The target was a head-tail adaptor protein from an unclassified Sphingomonas, possibly a single domain of it.

Target sequence: MRAGRLDRQIGICKYGIVTNEGGDDVEGFAPALAVAAGIKHLPGAERLQSAENAAMAPTVFLIRWSPDLDPDAPTGINPKDRIEYPVASGRFLNVTSAIELGRRDTIEIAATGAAD

Starting nanobody, numbered sequentially along the chain: QVQLQESGGGLVQAGGSLRLSCAASGSIYRIHNMGWYRQAPGKQRELVAHSLSESYSKYADSVKGRFTISRDNAKNTVYLQMNSLKPEDTAVYYCNANAYGGGPILREYWGQGTQVTVSS

The predicted pose of the binder on its target:
Amino acid sequence: MRAGRLDRQIGICKYGIVTNEGGDDVEGFAPALAVAAGIKHLPGAERLQSAENAAMAPTVFLIRWSPDLDPDAPTGINPKDRIEYPVASGRFLNVTSAIELGRRDTIEIAATGAAD
Amino acid sequence: QVQLQESGGGLVQAGGSLRLSCAASGSIYRIHNMGWYRQAPGKQRELVAHSLSESYSKYADSVKGRFTISRDNAKNTVYLQMNSLKPEDTAVYYCNANAYGGGPILREYWGQGTQVTVSS
Repeated sequence: MRAGRLDRQIGICKYGIVTNEGGDDVEGFAPALAVAAGIKHLPGAERLQSAENAAMAPTVFLIRWSPDLDPDAPTGINPKDRIEYPVASGRFLNVTSAIELGRRDTIEIAATGAAD
Repeated sequence: QVQLQESGGGLVQAGGSLRLSCAASGSIYRIHNMGWYRQAPGKQRELVAHSLSESYSKYADSVKGRFTISRDNAKNTVYLQMNSLKPEDTAVYYCNANAYGGGPILREYWGQGTQVTVSS
């Protein structure tokens, strides 16, 4: 019943181990996993933050729950990860929280990043 | 603990087609994404195509409209259909995957590469 609310595509960029140009294993971000997402709008909070710093304002994404992304699982979305939005854009937001809403229904992801 | 095996490379005339395959095997909990890169002699390895989901893929500009990436999640296999091949597509093509092998840490894996040679 929530597919119509998930009208965007975002990239989930997991923190992990990648290979640098010298062939060494290093910490870094994997290429995005593209998922359908909705954006949660907070109009009252926007007025309080608009004069100070737009880069500090959180963006809240809603995605369908899955076992692969379950924030309570060791491999789930967590604050080491980042969101690419729009997907494939090179624009990243840092995950600050991820929580399950309902019973295996929705994941709410808060992320912050640079101003547009 | 994850192994990637490419197949389908070879010699083809300009304008021809090839289909590359890459199967992932070993201790795989979950594959996050898979893609194709290439490296020509004396050049840096470059992205060709990356499957970001079953319905969303990213392509290098030089191959858009000619190459198509696809994925069979049941077989942990990614494909690259290469049409309208040009001599400048000559390179070693490498499969890439980011996967969880047995613990909670996502790791990048590379295949051994398969040679594609396009003659004029």

All structures here were computed, and every change in binding is a prediction rather than a measurement.

## Candidate 1: N33E

In the binder's CDR1, N33 hydrogen-bonded to the backbone of target P31. The substitution N33E was computed to be strongly unfavorable, and the starting design remained the current lead. The variant could not be placed reliably on the target. Asparagine can donate a hydrogen bond to a backbone carbonyl, whereas charged glutamate cannot, so the substitution probably traded a polar contact for an unpaired charge.

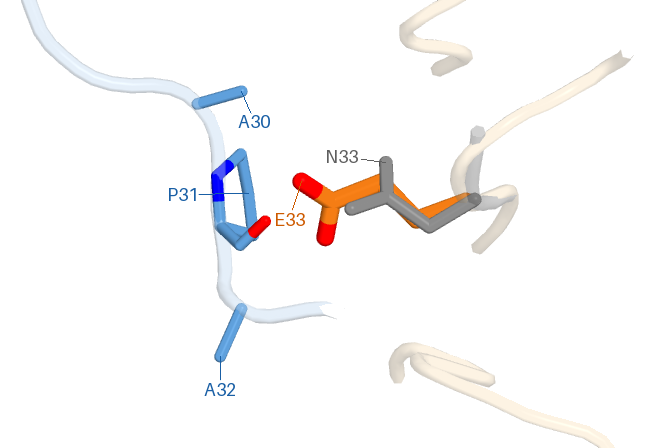
N33E laid onto the earlier design's pose near target A30, P31 and A32, with the old side chain gray, the new one orange and target residues blue. In every panel, a dashed line is a polar contact in that particular model; the description keeps to bonds found in a majority of the models.

## Candidate 2: L106Y

Binder L106, in CDR3, rested against target K14 and formed a main-chain hydrogen bond with target I17. With L106Y, predicted affinity decreased sharply, and no dependable binding arrangement emerged. The larger, rigid ring may not have fitted where leucine lay, disturbing the backbone pairing with the target strand.

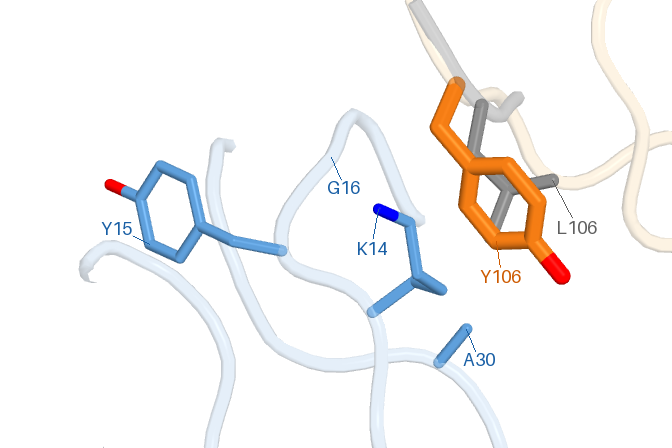
L106Y with target K14, Y15, G16 and A30.

## Candidate 3: I105R

The neighboring CDR3 residue, I105, only grazed target I17. I105R was predicted to be tolerated, ranking about level with the current lead, and was not kept. Arginine lay against I17 and formed a salt bridge with target E27. The cost of desolvating the charges and ordering a flexible side chain may have canceled the benefit.

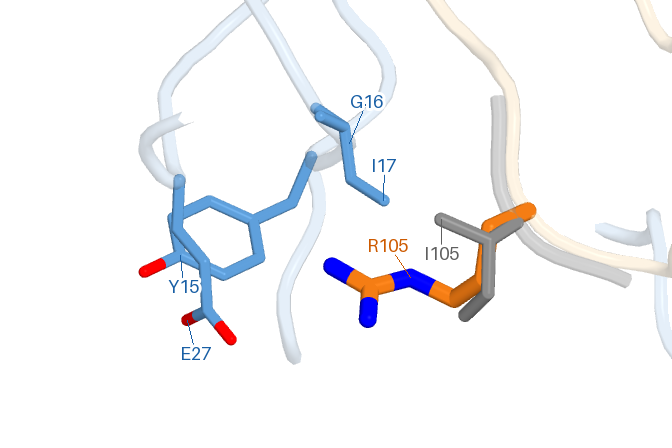
I105R with target Y15, G16, I17 and E27.

## Candidate 4: S53D + Y100Q

Binder S53 in CDR2 touched target A34, while Y100 in CDR3 leaned on target T75. The S53D + Y100Q candidate was a much poorer predicted binder, and its position on the target was uncertain. A charge beside nonpolar A34 could have been responsible, as could losing the aromatic surface against T75; the two effects were not separated.

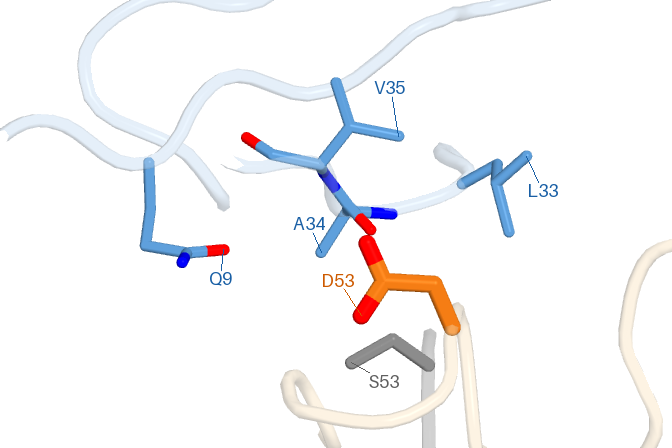
S53D laid onto the earlier design's pose near target Q9, L33, A34 and V35.

## Candidate 5: E108S

Binder E108 in CDR3 paired its backbone with target I17, contacted V18 and hydrogen-bonded to the backbone of T19. E108S ranked lower than the current lead. Serine preserved the I17 and V18 contacts but lost the bond to T19, presumably because it was too short. Binder W110 gained a hydrogen bond and packing with T19, apparently without making up the loss.

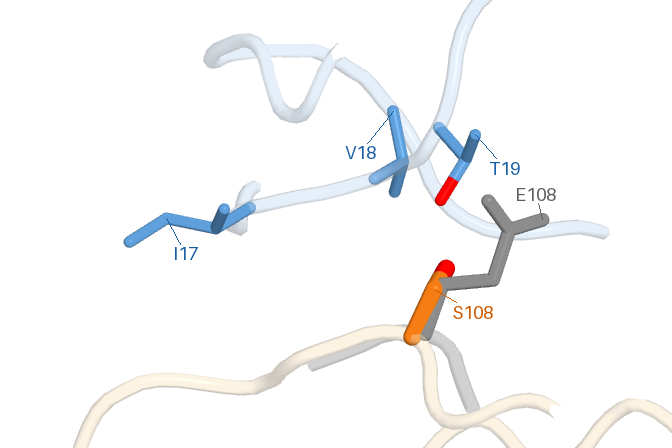
E108S with target I17, V18 and T19.

## Candidate 6: L52G + I105Y

In CDR2, binder L52 shared a main-chain hydrogen bond with target A34, and in CDR3, I105 brushed target I17. Together, L52G + I105Y were predicted to be highly damaging. No trustworthy complex was obtained. Glycine can make the same backbone bond, but its flexibility may have loosened CDR2. A poor fit of tyrosine at 105 could not be excluded.

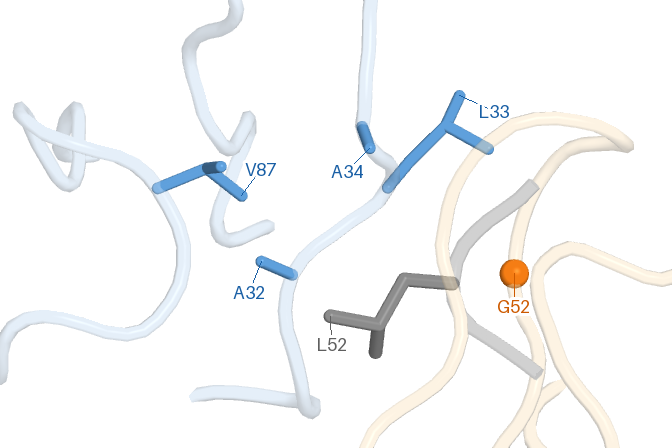
L52G laid onto the earlier design's pose near target A32, L33, A34 and V87.

## Candidate 7: H32D + N33W

These adjacent CDR1 substitutions replaced H32, which lay against target K14 and L33, and N33, which bonded to the backbone of target P31. Predicted affinity fell steeply for H32D + N33W, and the model settled on no convincing orientation. Adding a charge and a bulky ring side by side may have disrupted the loop, but neither could be blamed individually.

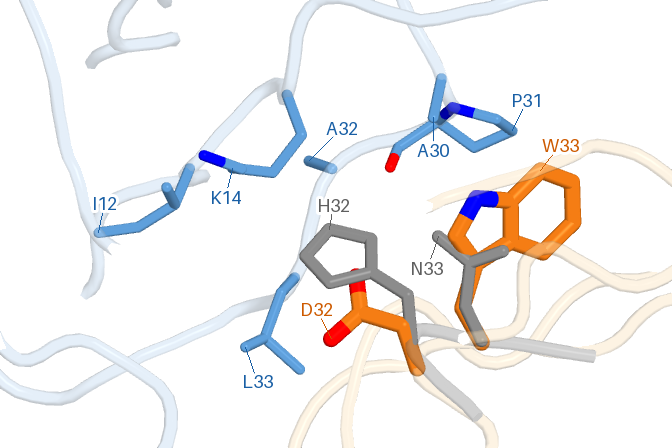
H32D + N33W laid onto the earlier design's pose near target I12, K14, A30, P31, A32 and L33.

## Candidate 8: H32D + Y100L

Here the binder's H32, beside target K14 and L33, was changed along with Y100, beside target T75. H32D + Y100L ranked far lower than the current lead, again without a reliable placement. Aspartate might seem a natural partner for K14, but a charge next to hydrophobic L33 could be costly. Both H32D candidates carried a second substitution, however, and both Y100 replacements did too, so the cause remained open.

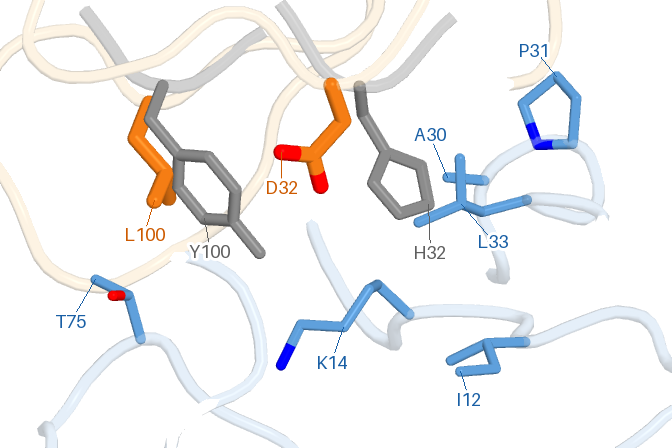
H32D + Y100L with target I12, K14, A30, P31, L33 and T75.

## Candidate 9: H32N

H32N changed only the binder histidine that contacted target K14 and L33. It was computed to be favorable and became the current lead. Asparagine made only glancing contact with those two residues, so added packing did not explain the gain. A smaller, neutral side chain may have let CDR1 settle more comfortably without introducing the charge of aspartate.

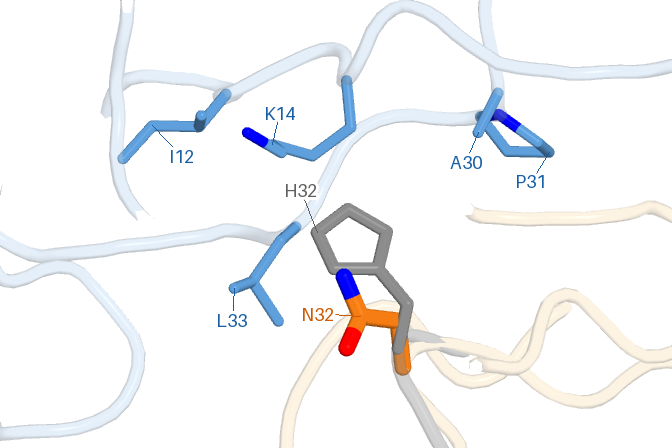
H32N with target I12, K14, A30, P31 and L33.

## Candidate 10: N98F + G101N

In the binder's CDR3, N98 touched target A30, and G101 had no persistent contact with the target. Predicted affinity increased with N98F + G101N, and both were carried forward alongside H32N. Phenylalanine spread across target V18, A30 and P31, a nonpolar patch suited to an aromatic ring. N101 still had no lasting partner, and binder N33 lost a hydrogen bond to the backbone of target A32. The extra packing was a plausible cause, though this pair alone could not establish it.

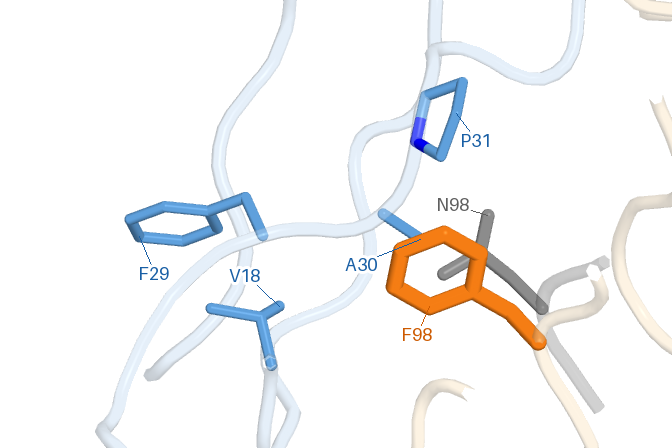
N98F with target V18, F29, A30 and P31.

## Candidate 11: F98N

F98N removed the binder ring covering target V18, A30 and P31 while leaving N101 in place. The result was a poorer predicted binder, so F98 stayed. Asparagine reached only A30, although binder N33 recovered its bond to the backbone of target A32. This reversion isolated a contribution from phenylalanine and suggested that covering the patch was worth more than that hydrogen bond.

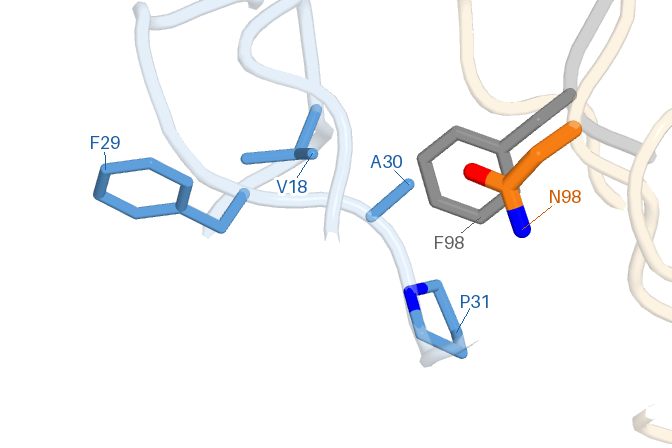
F98N with target V18, F29, A30 and P31.

## Candidate 12: R107Y

Binder R107 in CDR3 lay along target I17 and formed a salt bridge with target D25. R107Y left predicted affinity essentially unchanged and was not adopted. Tyrosine kept the I17 contact but gave up the salt bridge, while binder Y100 gained a hydrogen bond to the backbone of target T75. Either the salt bridge contributed little or the new bond offset its loss.

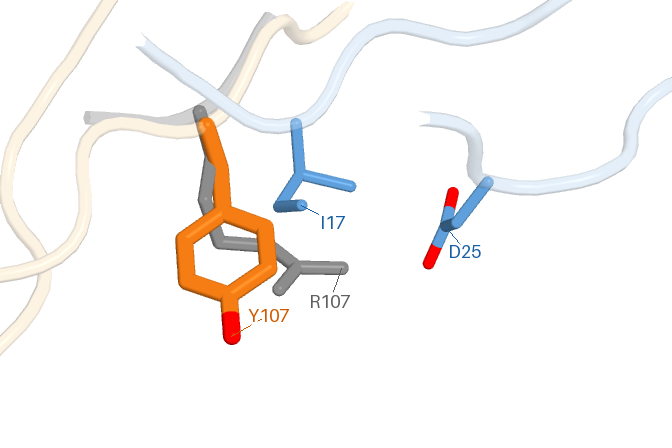
R107Y with target I17 and D25.

## Candidate 13: R30G

From CDR1, binder R30 made packing contact and a salt bridge with D68 in a target helix, and hydrogen-bonded to target T75. R30G was computed to be unfavorable relative to the current lead. Glycine maintained no contact with the target. Arginine's reach and charge probably mattered because they engaged two target residues at once, although glycine may also have made the loop more mobile.

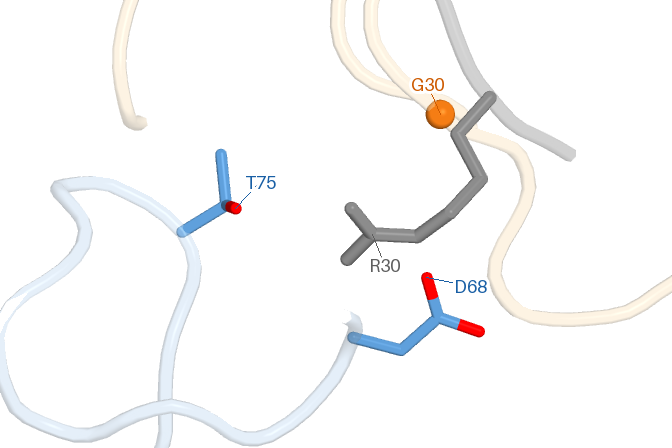
R30G with target D68 and T75.

## Candidate 14: L52M

Binder L52 in CDR2 was held to target A34 by a main-chain hydrogen bond. L52M was predicted to be advantageous and joined the current lead. Methionine retained the bond and added packing against target A32 and A34. Its flexible, unbranched side chain probably fitted over these small alanines more closely than branched leucine could.

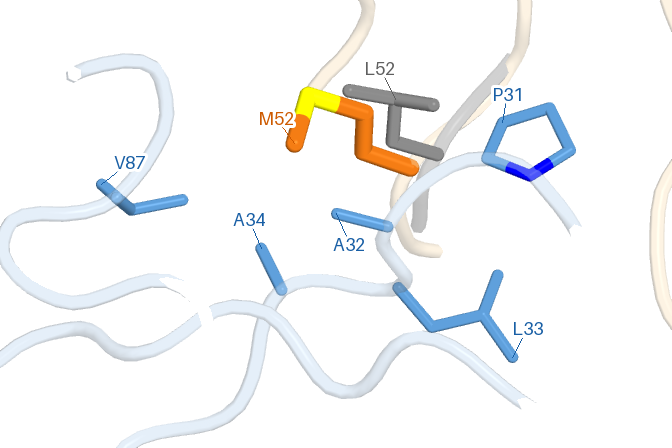
L52M with target P31, A32, L33, A34 and V87.

## Candidate 15: N33W + M52L

Binder N33 now both touched target P31 and bonded to its backbone, while M52 covered target A32 and A34 and paired with the A34 backbone. N33W + M52L ranked lower and was set aside.

Tryptophan kept both P31 interactions and reached target L33, but leucine contacted only L33, losing the bond to A34. Elsewhere, binder Y56 met target L33, I105 met target Y15, and Y100 bonded to the target T75 backbone. Packing was lost from binder R30, H50 and L106 to target D68, P31 and K14, respectively. The interface seemed to have shifted, but since leucine had already ranked below methionine, tryptophan's own effect was unclear.

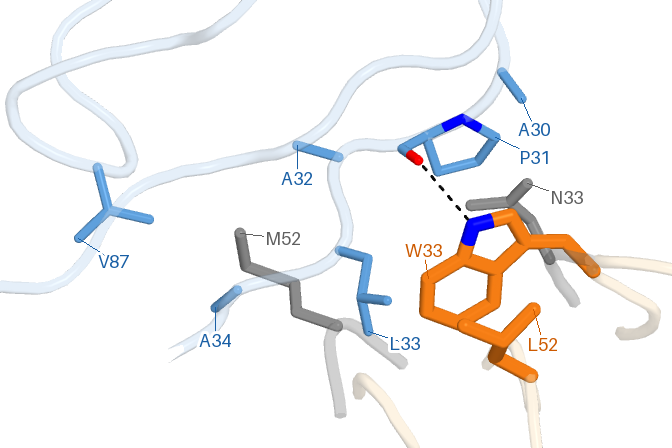
N33W + M52L with target A30, P31, A32, L33, A34 and V87.

## Candidate 16: M52Y

M52Y placed an aromatic ring where the binder's methionine had covered target A32 and A34 and made a main-chain bond to A34. Predicted affinity decreased, and M52 was retained. Tyrosine touched only A32, the backbone bond disappeared, and binder N33 lost its packing with target P31. The ring was probably too bulky to let the two backbones stay close.

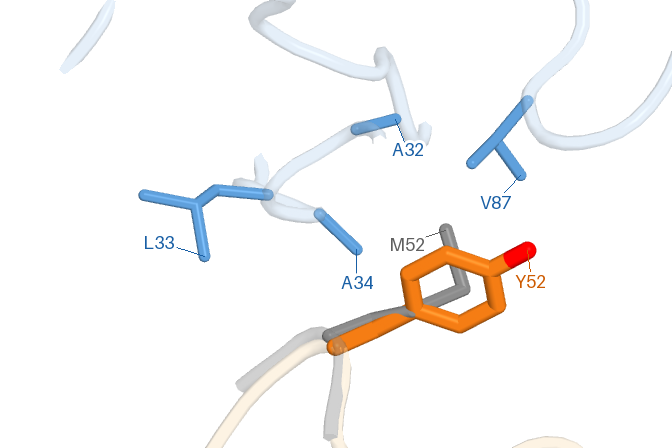
M52Y with target A32, L33, A34 and V87.

## Candidate 17: S51A + M52K

In CDR2, binder S51 had only marginal contact with target L33, whereas M52 engaged target A32 and A34. S51A + M52K was predicted to be severely damaging, and the variant had no credible placement. Lysine resembles methionine in length and flexibility but would bring a charge to a nonpolar surface. That was a plausible cause, though losing the serine hydroxyl might also have unsettled the loop.

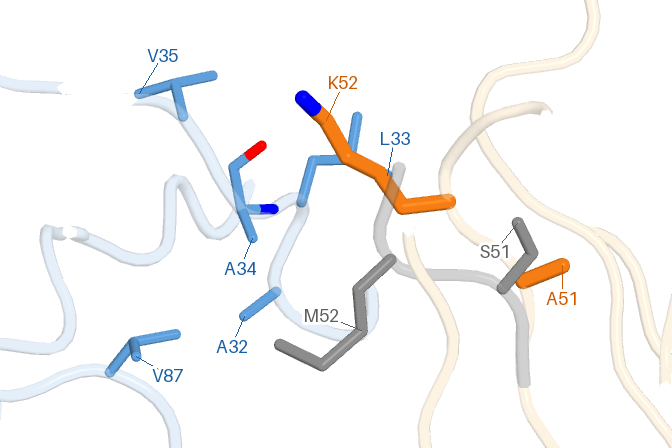
S51A + M52K laid onto the earlier design's pose near target A32, L33, A34, V35 and V87.

## The final design and the target's preferences

The best design overall was candidate 14, carrying H32N + L52M + N98F + G101N. It was a far better predicted binder than the starting nanobody, and its interface was modelled with confidence.

Final sequence: QVQLQESGGGLVQAGGSLRLSCAASGSIYRINNMGWYRQAPGKQRELVAHSMSESYSKYADSVKGRFTISRDNAKNTVYLQMNSLKPEDTAVYYCNAFAYNGGPILREYWGQGTQVTVSS

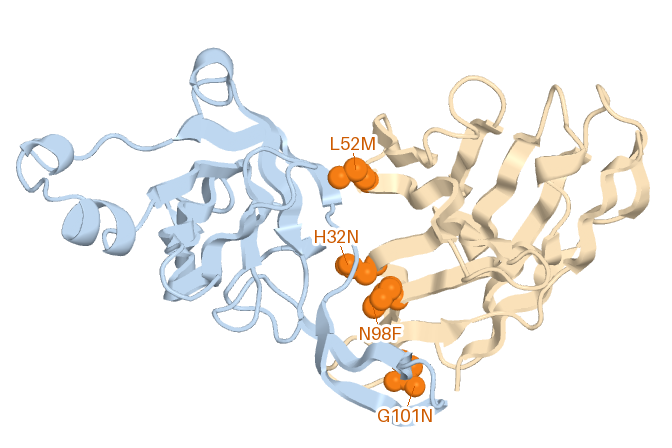
The whole final complex, with the target pale blue, the binder pale orange and side chains that differ from the start as orange spheres.

The predictions favored backbone pairing with two target strands, supported by well-fitted nonpolar side chains. At target I17, that meant keeping binder L106 and E108, with glutamate also reaching the backbone of target T19. At target A34, it meant a flexible, nonpolar methionine at binder position 52. Between these sites, phenylalanine at binder position 98 suited the patch of target V18, A30 and P31.

In CDR1, the predictions favored arginine at 30 for target D68 and T75, a neutral hydrogen-bond donor at 33 for the target P31 backbone, and the small, neutral asparagine at 32. Binder positions 105 and 107 were more permissive, since gaining or losing a salt bridge there made little computed difference. The individual value of binder Y100 and N101 was unresolved.

The substitutions to avoid, by these predictions, were tyrosine at binder position 52 or 106, glutamate at 33, glycine at 30 and serine at 108. Charges at 32, 52 and 53 and glycine at 52 also warranted caution, although they were tested only in pairs.